Antibody Fv design against a Corynebacterium ImmA/IrrE family metallo-endopeptidase

The target is an ImmA/IrrE family metallo-endopeptidase from Corynebacterium, or possibly one domain of it.

Target sequence: MTKSLHDLATLHHIHITWHTGGPKGAWLPSTRQISLRADMSDTQTLCTLAHELGHALQRHHACSDGKQERQADKWAANTLITIDEYAQAELLHDGHPGAIADELGVTRHLVEAWQSIYENQLTLRKAA

Starting Fv: VH: QVQLQQPGAELVKPGASVRLSCKASGYFITFYAIYWVRQRPGQGLQSIGGIIVFFDNANFNERFKTKATLTVDKSSSIAYLQLNSLTSEDSAVYYCTRLQFGGGIPYLDYWGQGTLVTVSA VL: DIQMTQTTSSLSASLGDRVTISCRASQDILNFLNWYQQKPDGTVKLLIYYADNLHSGVSSRFSGSGSGTDYSLTIKNLEQEDIATYFCQQLNYFSSTFGGGTKLEIK

Predicted structure:
Amino acid sequence: MTKSLHDLATLHHIHITWHTGGPKGAWLPSTRQISLRADMSDTQTLCTLAHELGHALQRHHACSDGKQERQADKWAANTLITIDEYAQAELLHDGHPGAIADELGVTRHLVEAWQSIYENQLTLRKAA
Amino acid sequence: QVQLQQPGAELVKPGASVRLSCKASGYFITFYAIYWVRQRPGQGLQSIGGIIVFFDNANFNERFKTKATLTVDKSSSIAYLQLNSLTSEDSAVYYCTRLQFGGGIPYLDYWGQGTLVTVSA
Amino acid sequence: DIQMTQTTSSLSASLGDRVTISCRASQDILNFLNWYQQKPDGTVKLLIYYADNLHSGVSSRFSGSGSGTDYSLTIKNLEQEDIATYFCQQLNYFSSTFGGGTKLEIK
Repeated sequence: MTKSLHDLATLHHIHITWHTGGPKGAWLPSTRQISLRADMSDTQTLCTLAHELGHALQRHHACSDGKQERQADKWAANTLITIDEYAQAELLHDGHPGAIADELGVTRHLVEAWQSIYENQLTLRKAA
Repeated sequence: QVQLQQPGAELVKPGASVRLSCKASGYFITFYAIYWVRQRPGQGLQSIGGIIVFFDNANFNERFKTKATLTVDKSSSIAYLQLNSLTSEDSAVYYCTRLQFGGGIPYLDYWGQGTLVTVSA
Repeated sequence: DIQMTQTTSSLSASLGDRVTISCRASQDILNFLNWYQQKPDGTVKLLIYYADNLHSGVSSRFSGSGSGTDYSLTIKNLEQEDIATYFCQQLNYFSSTFGGGTKLEIK
């Protein structure tokens, strides 16, 4: 998974760099860079990279608003968590987001973003 | 299981517009995108573009940016491709297909049967 | 724009044969390369994704290989049902280009 995200960034001419202090990550469209904070766990780094790729691939501005932040989270969640993986983790952990996050190797925040996509699907279900 | 249902044919006049439908069923549509591909008689597959369902966000190959519009009616699970200012060069079979992009690896895993669009004077 | 080239437009082979279909990209596509089968009736199916991953339910007679700009689809032990046109596709999330296709016929 990490390799495919790095390859995707490369294909889109996006450079990945590292910084100390400040935000976990940043998408810098003027230089086509994603900058990641160096002091994060592997899980936090993966989720932050996916989030910033979400900004980049959706062509968001450098100073994103709340809507753009939620869209980047949903992109990252849908990319990192498949529906089959989620269904298995939910069965094992009885819907507890923290335990599901640990099982899936992602942050709780992204599990919650994934769940919001699923709730949108429930709203649509009567059409199926 | 997974089905993408398209009408078999559409007959249209030059200069008109047409809206092609693709009814998705058997899966959770908000986790996927719908992608559109056309094939002119005797030719290969040509990408049109796709729409990411949970963003309602359309992306087109350059050739189709002014020719096509993509939408999704989430409540009915129907995706639409609208084609404008039709000419005989737009006569083709139009496929809808499901874009899977989990794990950061995109591919088109299920395809509709296609709609034959015939543009005739 | 990325160009995808299948220089062989048609290929004739015998039942039981092994055939290889080539696909070349105009630039490194980092294995974002898929293979599709289109039957004579127009039905399209995914065979291989991400250069060498066999899609669920596809016969193990199919395999993909390659990297960089050069990719191949191999079909072992040809069967009558393999009569089809085979397309490679570069797909990098928003942008997609198909090769021109290789029509496979059985003698």

The site is mostly helical. In the starting design, CDR-H1 lies against I83 and the helix running from W114 to R125, CDR-H2 against Q58 and the stretch from Q71 to N78, and CDR-H3 against S4 and T79. The light chain covers D7 to H12 and reaches L57 and W75.

Binder residues carry H: or L: and target residues have no prefix, with numbering sequential along each chain. Each step modifies the best design so far, called the parent, and is compared with it. All structures and effects are computed, and none has been measured experimentally.

Step 1. H:I105F + L:Q90W is predicted to destabilize the complex severely. In the parent, H:I105 rests against S4 and L:Q90 only grazes L11. The variant has no reliable modelled pose. Both replacements add aromatic bulk, so crowding is plausible, but neither can be singled out.

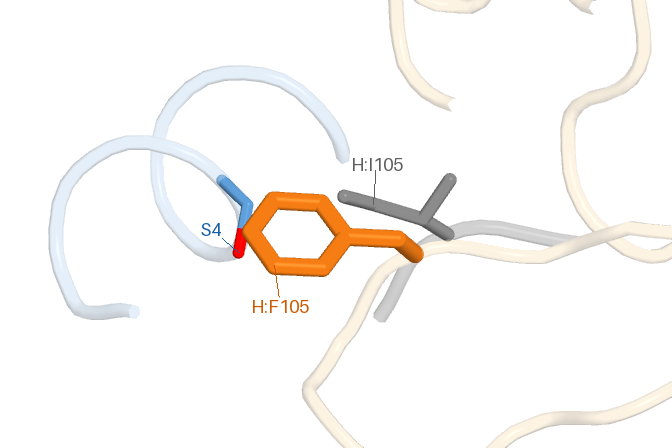
H:I105F beside S4, with the old side chain in gray, the new one in orange and target residues in blue. Dashes in these pictures mark polar contacts in a single prediction; the text follows the consensus of the predictions, so the two can differ.

Step 2. H:F28L + H:T30D + H:F55N + H:F101L is predicted to strengthen binding and becomes the parent. H:L28 keeps the ring's contacts with I83, Y118 and Q121 but not R125. H:D30 trades a side-chain hydrogen bond to Q121 for one to N120. H:N55 gives up packing on W75 and hydrogen-bonds to Q58, which may suit this polar patch. H:L101 remains marginal, and H:Y32 gains contact with I83. The credit belongs to the set.

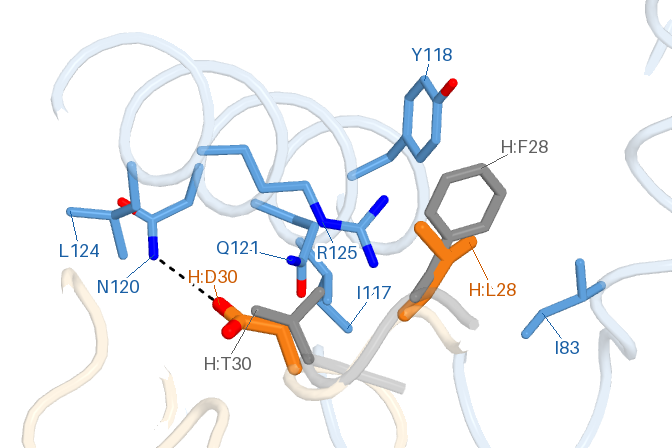
H:F28L + H:T30D among I83, Y118, N120, Q121 and R125.

Step 3. H:D30Y is predicted to weaken binding. The tyrosine lies across I117, N120, Q121 and L124 and keeps the backbone hydrogen bond to Q121, but the bond to N120 disappears. The broader contact evidently does not make up for what the aspartate offers in this parent.

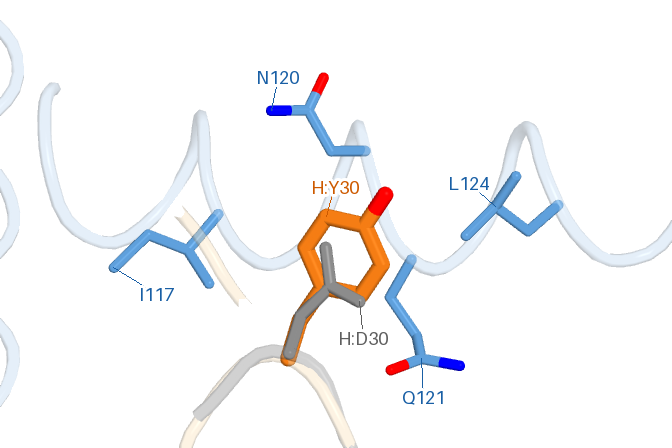
H:D30Y with I117, N120, Q121 and L124.

Step 4. A large loss of affinity is predicted for H:F31T + L:Y93L. H:F31 sits among I83, W114, I117 and Y118, with its backbone hydrogen-bonded to N78, whereas threonine retains only I83. L:Y93 lies against L8 and W75, while leucine merely brushes L57 and W75. Stripping aromatic cover from two hydrophobic patches is the likely cost.

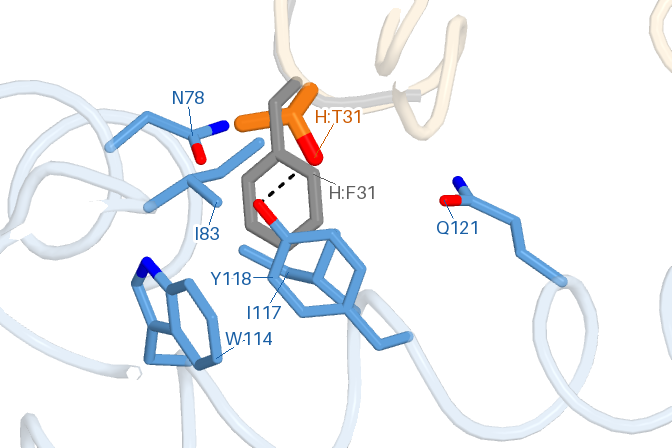
H:F31T with N78, I83, W114, I117 and Y118.

Step 5. H:Y27D + H:G103L + L:F32R + L:Y93W is predicted to be very harmful. No dependable pose emerges, so only the old contacts can be read. H:Y27 skims R125, the H:G103 backbone bonds to S4 and T79, L:F32 covers D7, L8 and L11, and L:Y93 meets L8 and W75. Placing a charge against the two leucines is one possible cause.

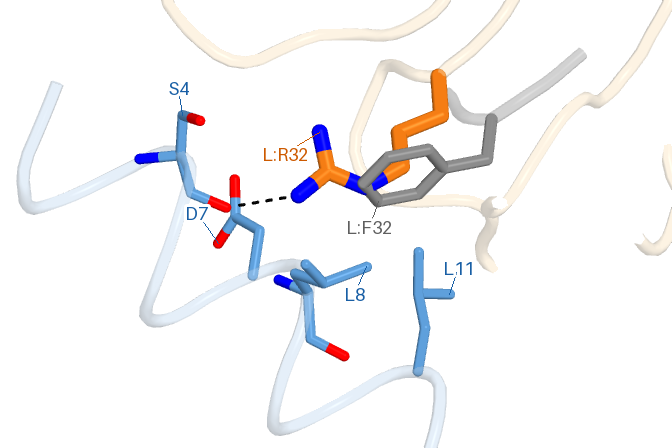
L:F32R with S4, D7, L8 and L11.

Step 6. H:Y27E + H:F31G + H:F54S + L:Y93L is predicted to destabilize the complex greatly, and its placement is also uncertain. Besides the peripheral H:Y27, it removes the rings of H:F31, L:Y93 and H:F54, the last of which spans K74, W75, N78 and I117. Glycine and serine are probably too small to fill the vacated space.

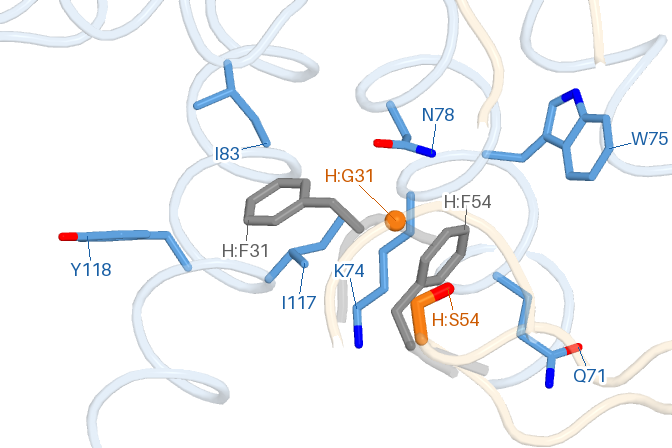
H:F31G + H:F54S, laid onto the parent's pose, near K74, W75, N78, I83, I117 and Y118.

Step 7. Rebuilding CDR-H1 with H:Y27W + H:I29S + H:D30N + H:F31L is predicted to weaken binding sharply. H:W27 gains packing on I83 and R125, but positions 29 and 30 lose their hydrogen bonds to the target. H:L31 only skims Y118, and the unchanged H:L28 leaves Y118 and Q121. The whole loop appears to have slipped.

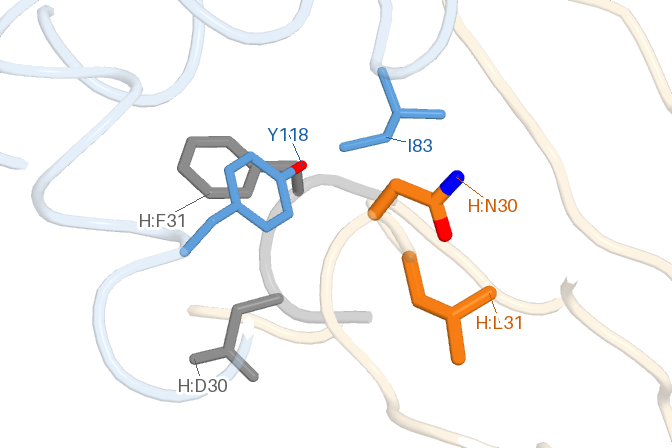
H:D30N + H:F31L near I83 and Y118, with the old binder laid onto the new pose.

Step 8. H:L28F + H:I52M + H:N59V + L:D28Y is predicted to be highly harmful. H:F28 meets the same residues as the leucine, H:M52 packs more closely on W75, and L:Y28 stays marginal at L11. Valine cannot keep the hydrogen bond from H:N59 to R59, and H:Y32 leaves I83. With new hydrogen bonds appearing elsewhere, the contacts do not account for so large a drop.

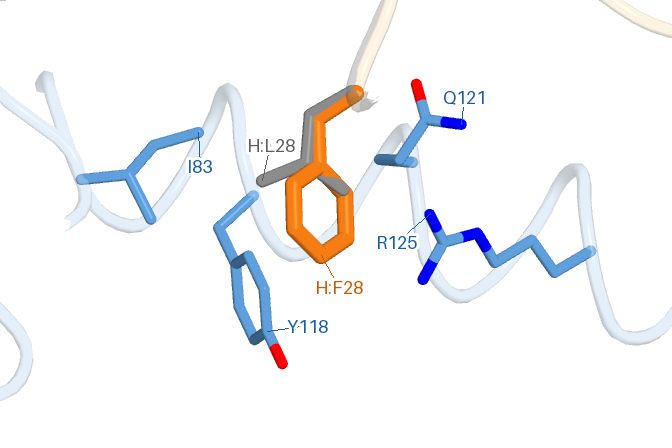
H:L28F with I83, Y118, Q121 and R125.

Step 9. On its own, H:Y27R is predicted to weaken binding greatly. Neither side chain makes much contact, yet H:L28 loses I83 and Y118, and H:F31 loses its bond to N78. The tyrosine may therefore hold CDR-H1 in shape. Repulsion from R125 could contribute, although the acidic and tryptophan replacements here also belong to poorly faring variants.

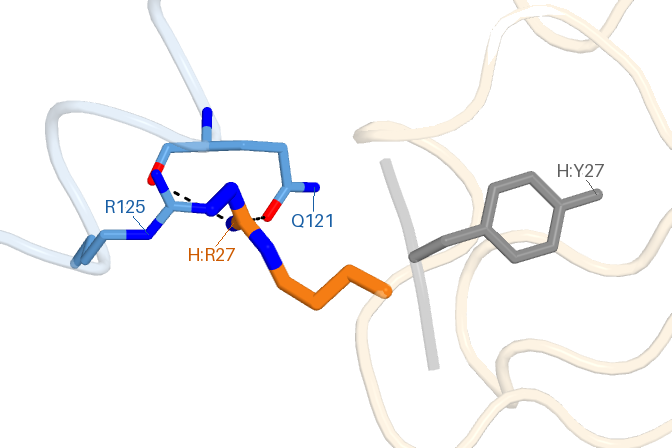
H:Y27R near Q121 and R125.

Step 10. H:N57D + H:G103R is predicted to stabilize the complex, and both replacements are carried forward. H:D57 turns a glancing contact into packing on Q58 and a salt bridge with R59. H:R103 preserves the backbone bonds to S4 and T79 and adds a salt bridge with E85. Framework residue H:S77 also bonds to R125. Matching the target's charges is a reasonable explanation, though the two replacements are not separated.

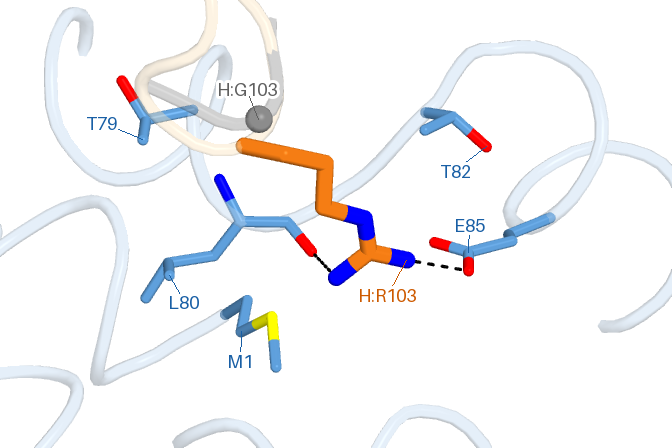
H:G103R with T79, L80, T82 and E85.

Step 11. H:G102Y is predicted to be helpful and gives the next parent. The glycine hardly reaches N78 and T79, whereas tyrosine rests on T82. Its neighbor H:L101 now packs on W75 and bonds to T79 through its backbone. A better-seated CDR-H3 seems to outweigh the losses, which include the salt bridge from H:R103 to E85.

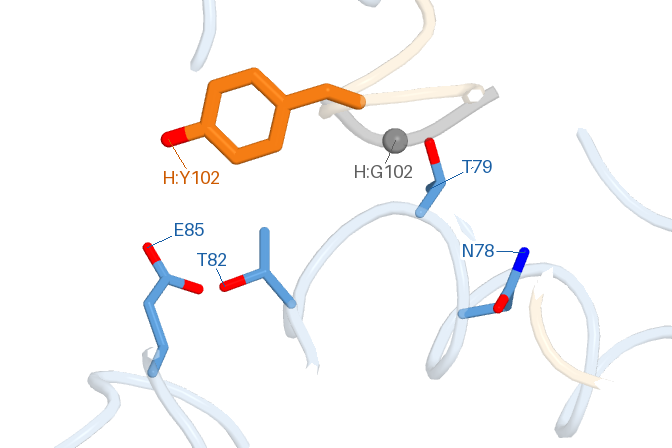
H:G102Y with N78, T79, T82 and E85.

Step 12. L:N92D is predicted to be harmless but brings no gain, so the parent stays. Aspartate keeps the packing on L11 while losing both packing and a hydrogen bond at H12, which suggests that this contact with H12 is dispensable.

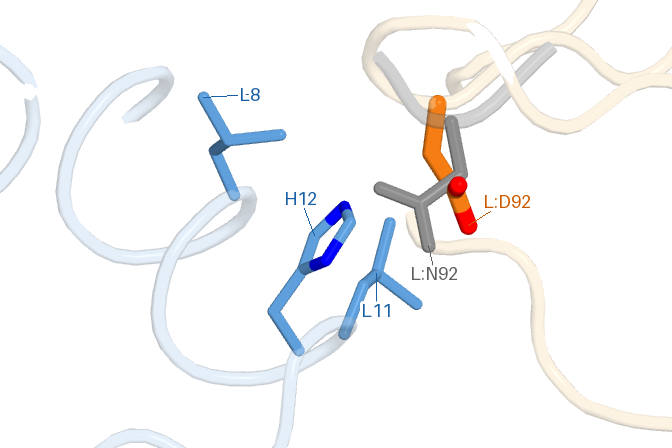
L:N92D with L8, L11 and H12.

Step 13. H:Y27D + H:F54Y + H:N55E + L:F32L is predicted to destabilize the complex substantially. H:D27 forms a salt bridge with R125 and H:E55 with K74, while L:L32 keeps the contacts of the phenylalanine. However, H:Y54 loses W75 and I117, position 55 no longer bonds to Q58, and CDR-H1 loosens from Y118 and Q121. Exposed charge pairs apparently cannot repay these losses.

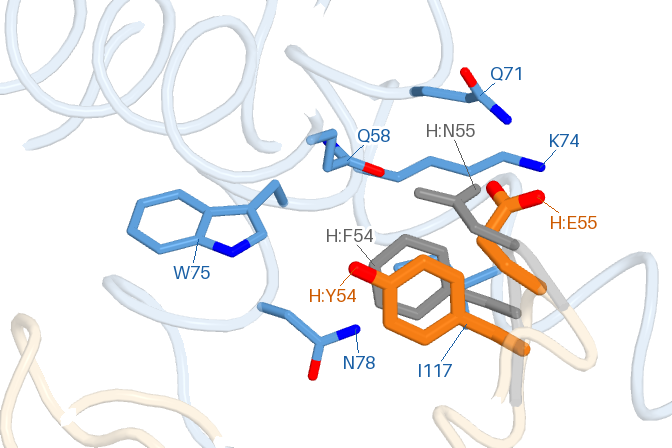
H:F54Y + H:N55E with Q58, K74, W75, N78 and I117.

Step 14. Binding is predicted to weaken steeply with H:L28Y + H:F54R. H:Y28 holds Y118 and Q121 but loses I83. H:R54 gives up W75, N78 and I117 and puts its positive charge beside K74, a probable mismatch where a nonpolar ring had fitted.

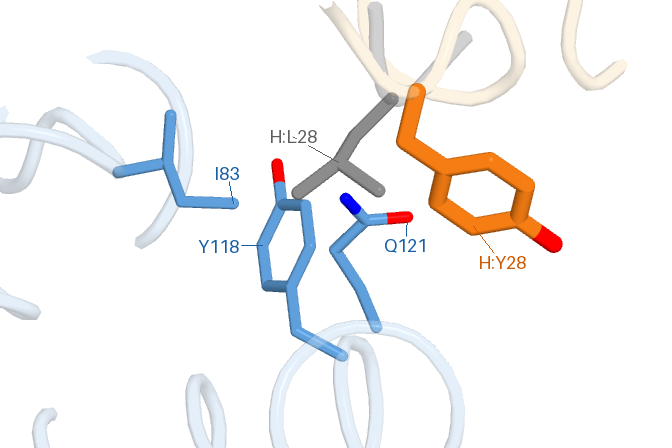
H:L28Y with I83, Y118 and Q121.

Step 15. H:F54V + H:R103Y is predicted to be harmful. Valine still reaches K74 and I117 but not W75 or N78. H:Y103 keeps the backbone bonds and exchanges T2 for M1, L46 and L80. Lost coverage at position 54 would fit the earlier variants there, but the tyrosine's own effect is unresolved.

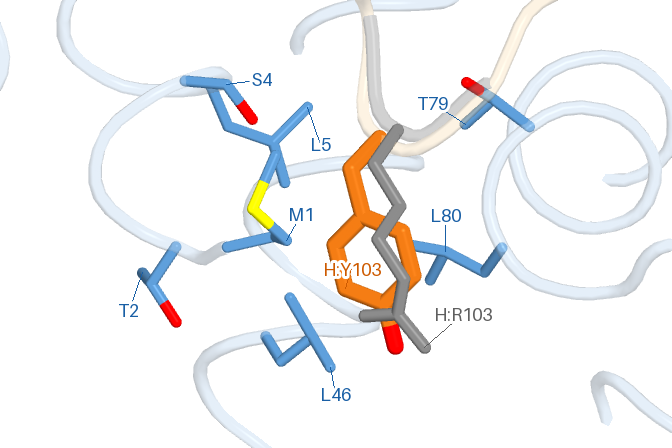
H:R103Y with M1, T2, S4, L46, T79 and L80.

Step 16. H:D30F is predicted to leave binding essentially unchanged and is not kept. Like the tyrosine in step 3, it covers I117, N120, Q121 and L124 and preserves the backbone bond to Q121. The aspartate in this parent no longer bonds to N120, so there may be less to lose. Neither ring improves on it.

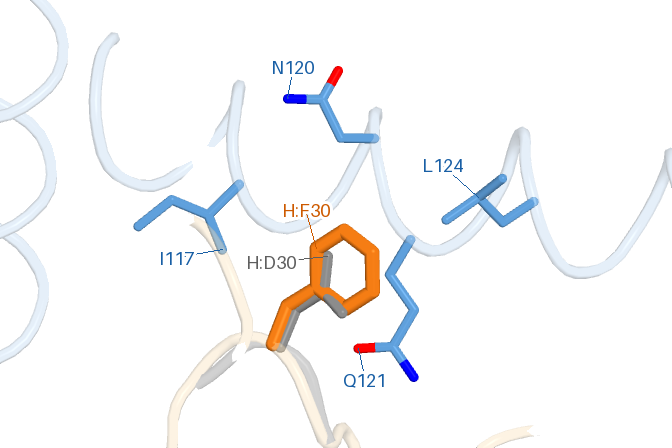
H:D30F with I117, N120, Q121 and L124.

The best design is the one from step 11, carrying H:F28L + H:T30D + H:F55N + H:N57D + H:F101L + H:G102Y + H:G103R. It is predicted to bind far more strongly than the starting Fv, with a confidently modelled interface.

Final Fv: VH: QVQLQQPGAELVKPGASVRLSCKASGYLIDFYAIYWVRQRPGQGLQSIGGIIVFNDDANFNERFKTKATLTVDKSSSIAYLQLNSLTSEDSAVYYCTRLQLYRGIPYLDYWGQGTLVTVSA VL: DIQMTQTTSSLSASLGDRVTISCRASQDILNFLNWYQQKPDGTVKLLIYYADNLHSGVSSRFSGSGSGTDYSLTIKNLEQEDIATYFCQQLNYFSSTFGGGTKLEIK

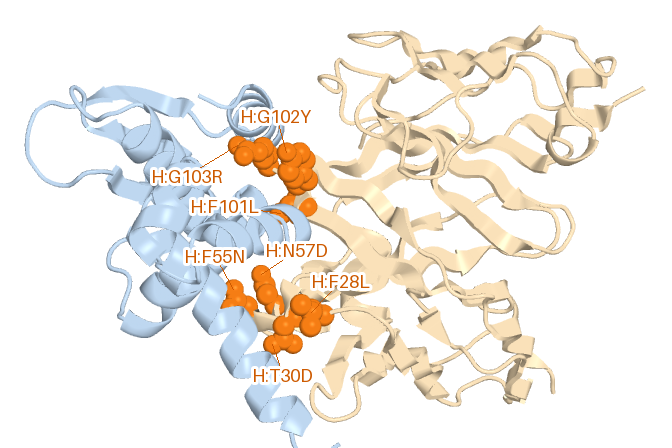
The final complex, with the target in pale blue, the binder in pale orange and side chains that differ from the start as orange spheres.

The predictions favor phenylalanine at H:31 against I83, W114, I117 and Y118, and at H:54 against K74, W75, N78 and I117. They also favor keeping L:Y93 on W75 and nonpolar cover from L:L30 and L:F32 on L11, although none of these positions is tested alone. In CDR-H1, the preferred arrangement has H:Y27 as a likely support, H:L28 on I83 and Y118, and backbone hydrogen bonds to Q121.

In CDR-H3, the clearest single predicted gain is tyrosine at H:102 against T82, beside backbone bonds to T79 and S4. Arginine at H:103 is favored as part of a pair, though its salt bridge does not persist. Small polar or acidic side chains at H:55, H:57 and H:59 suit Q58 and R59, while L:92 accepts asparagine or aspartate.

The predictions argue against replacing H:Y27, shrinking the central aromatics, placing positive charge beside K74, and trading hydrophobic packing for exposed salt bridges. Extra aromatic contact at H:30 brings no predicted benefit.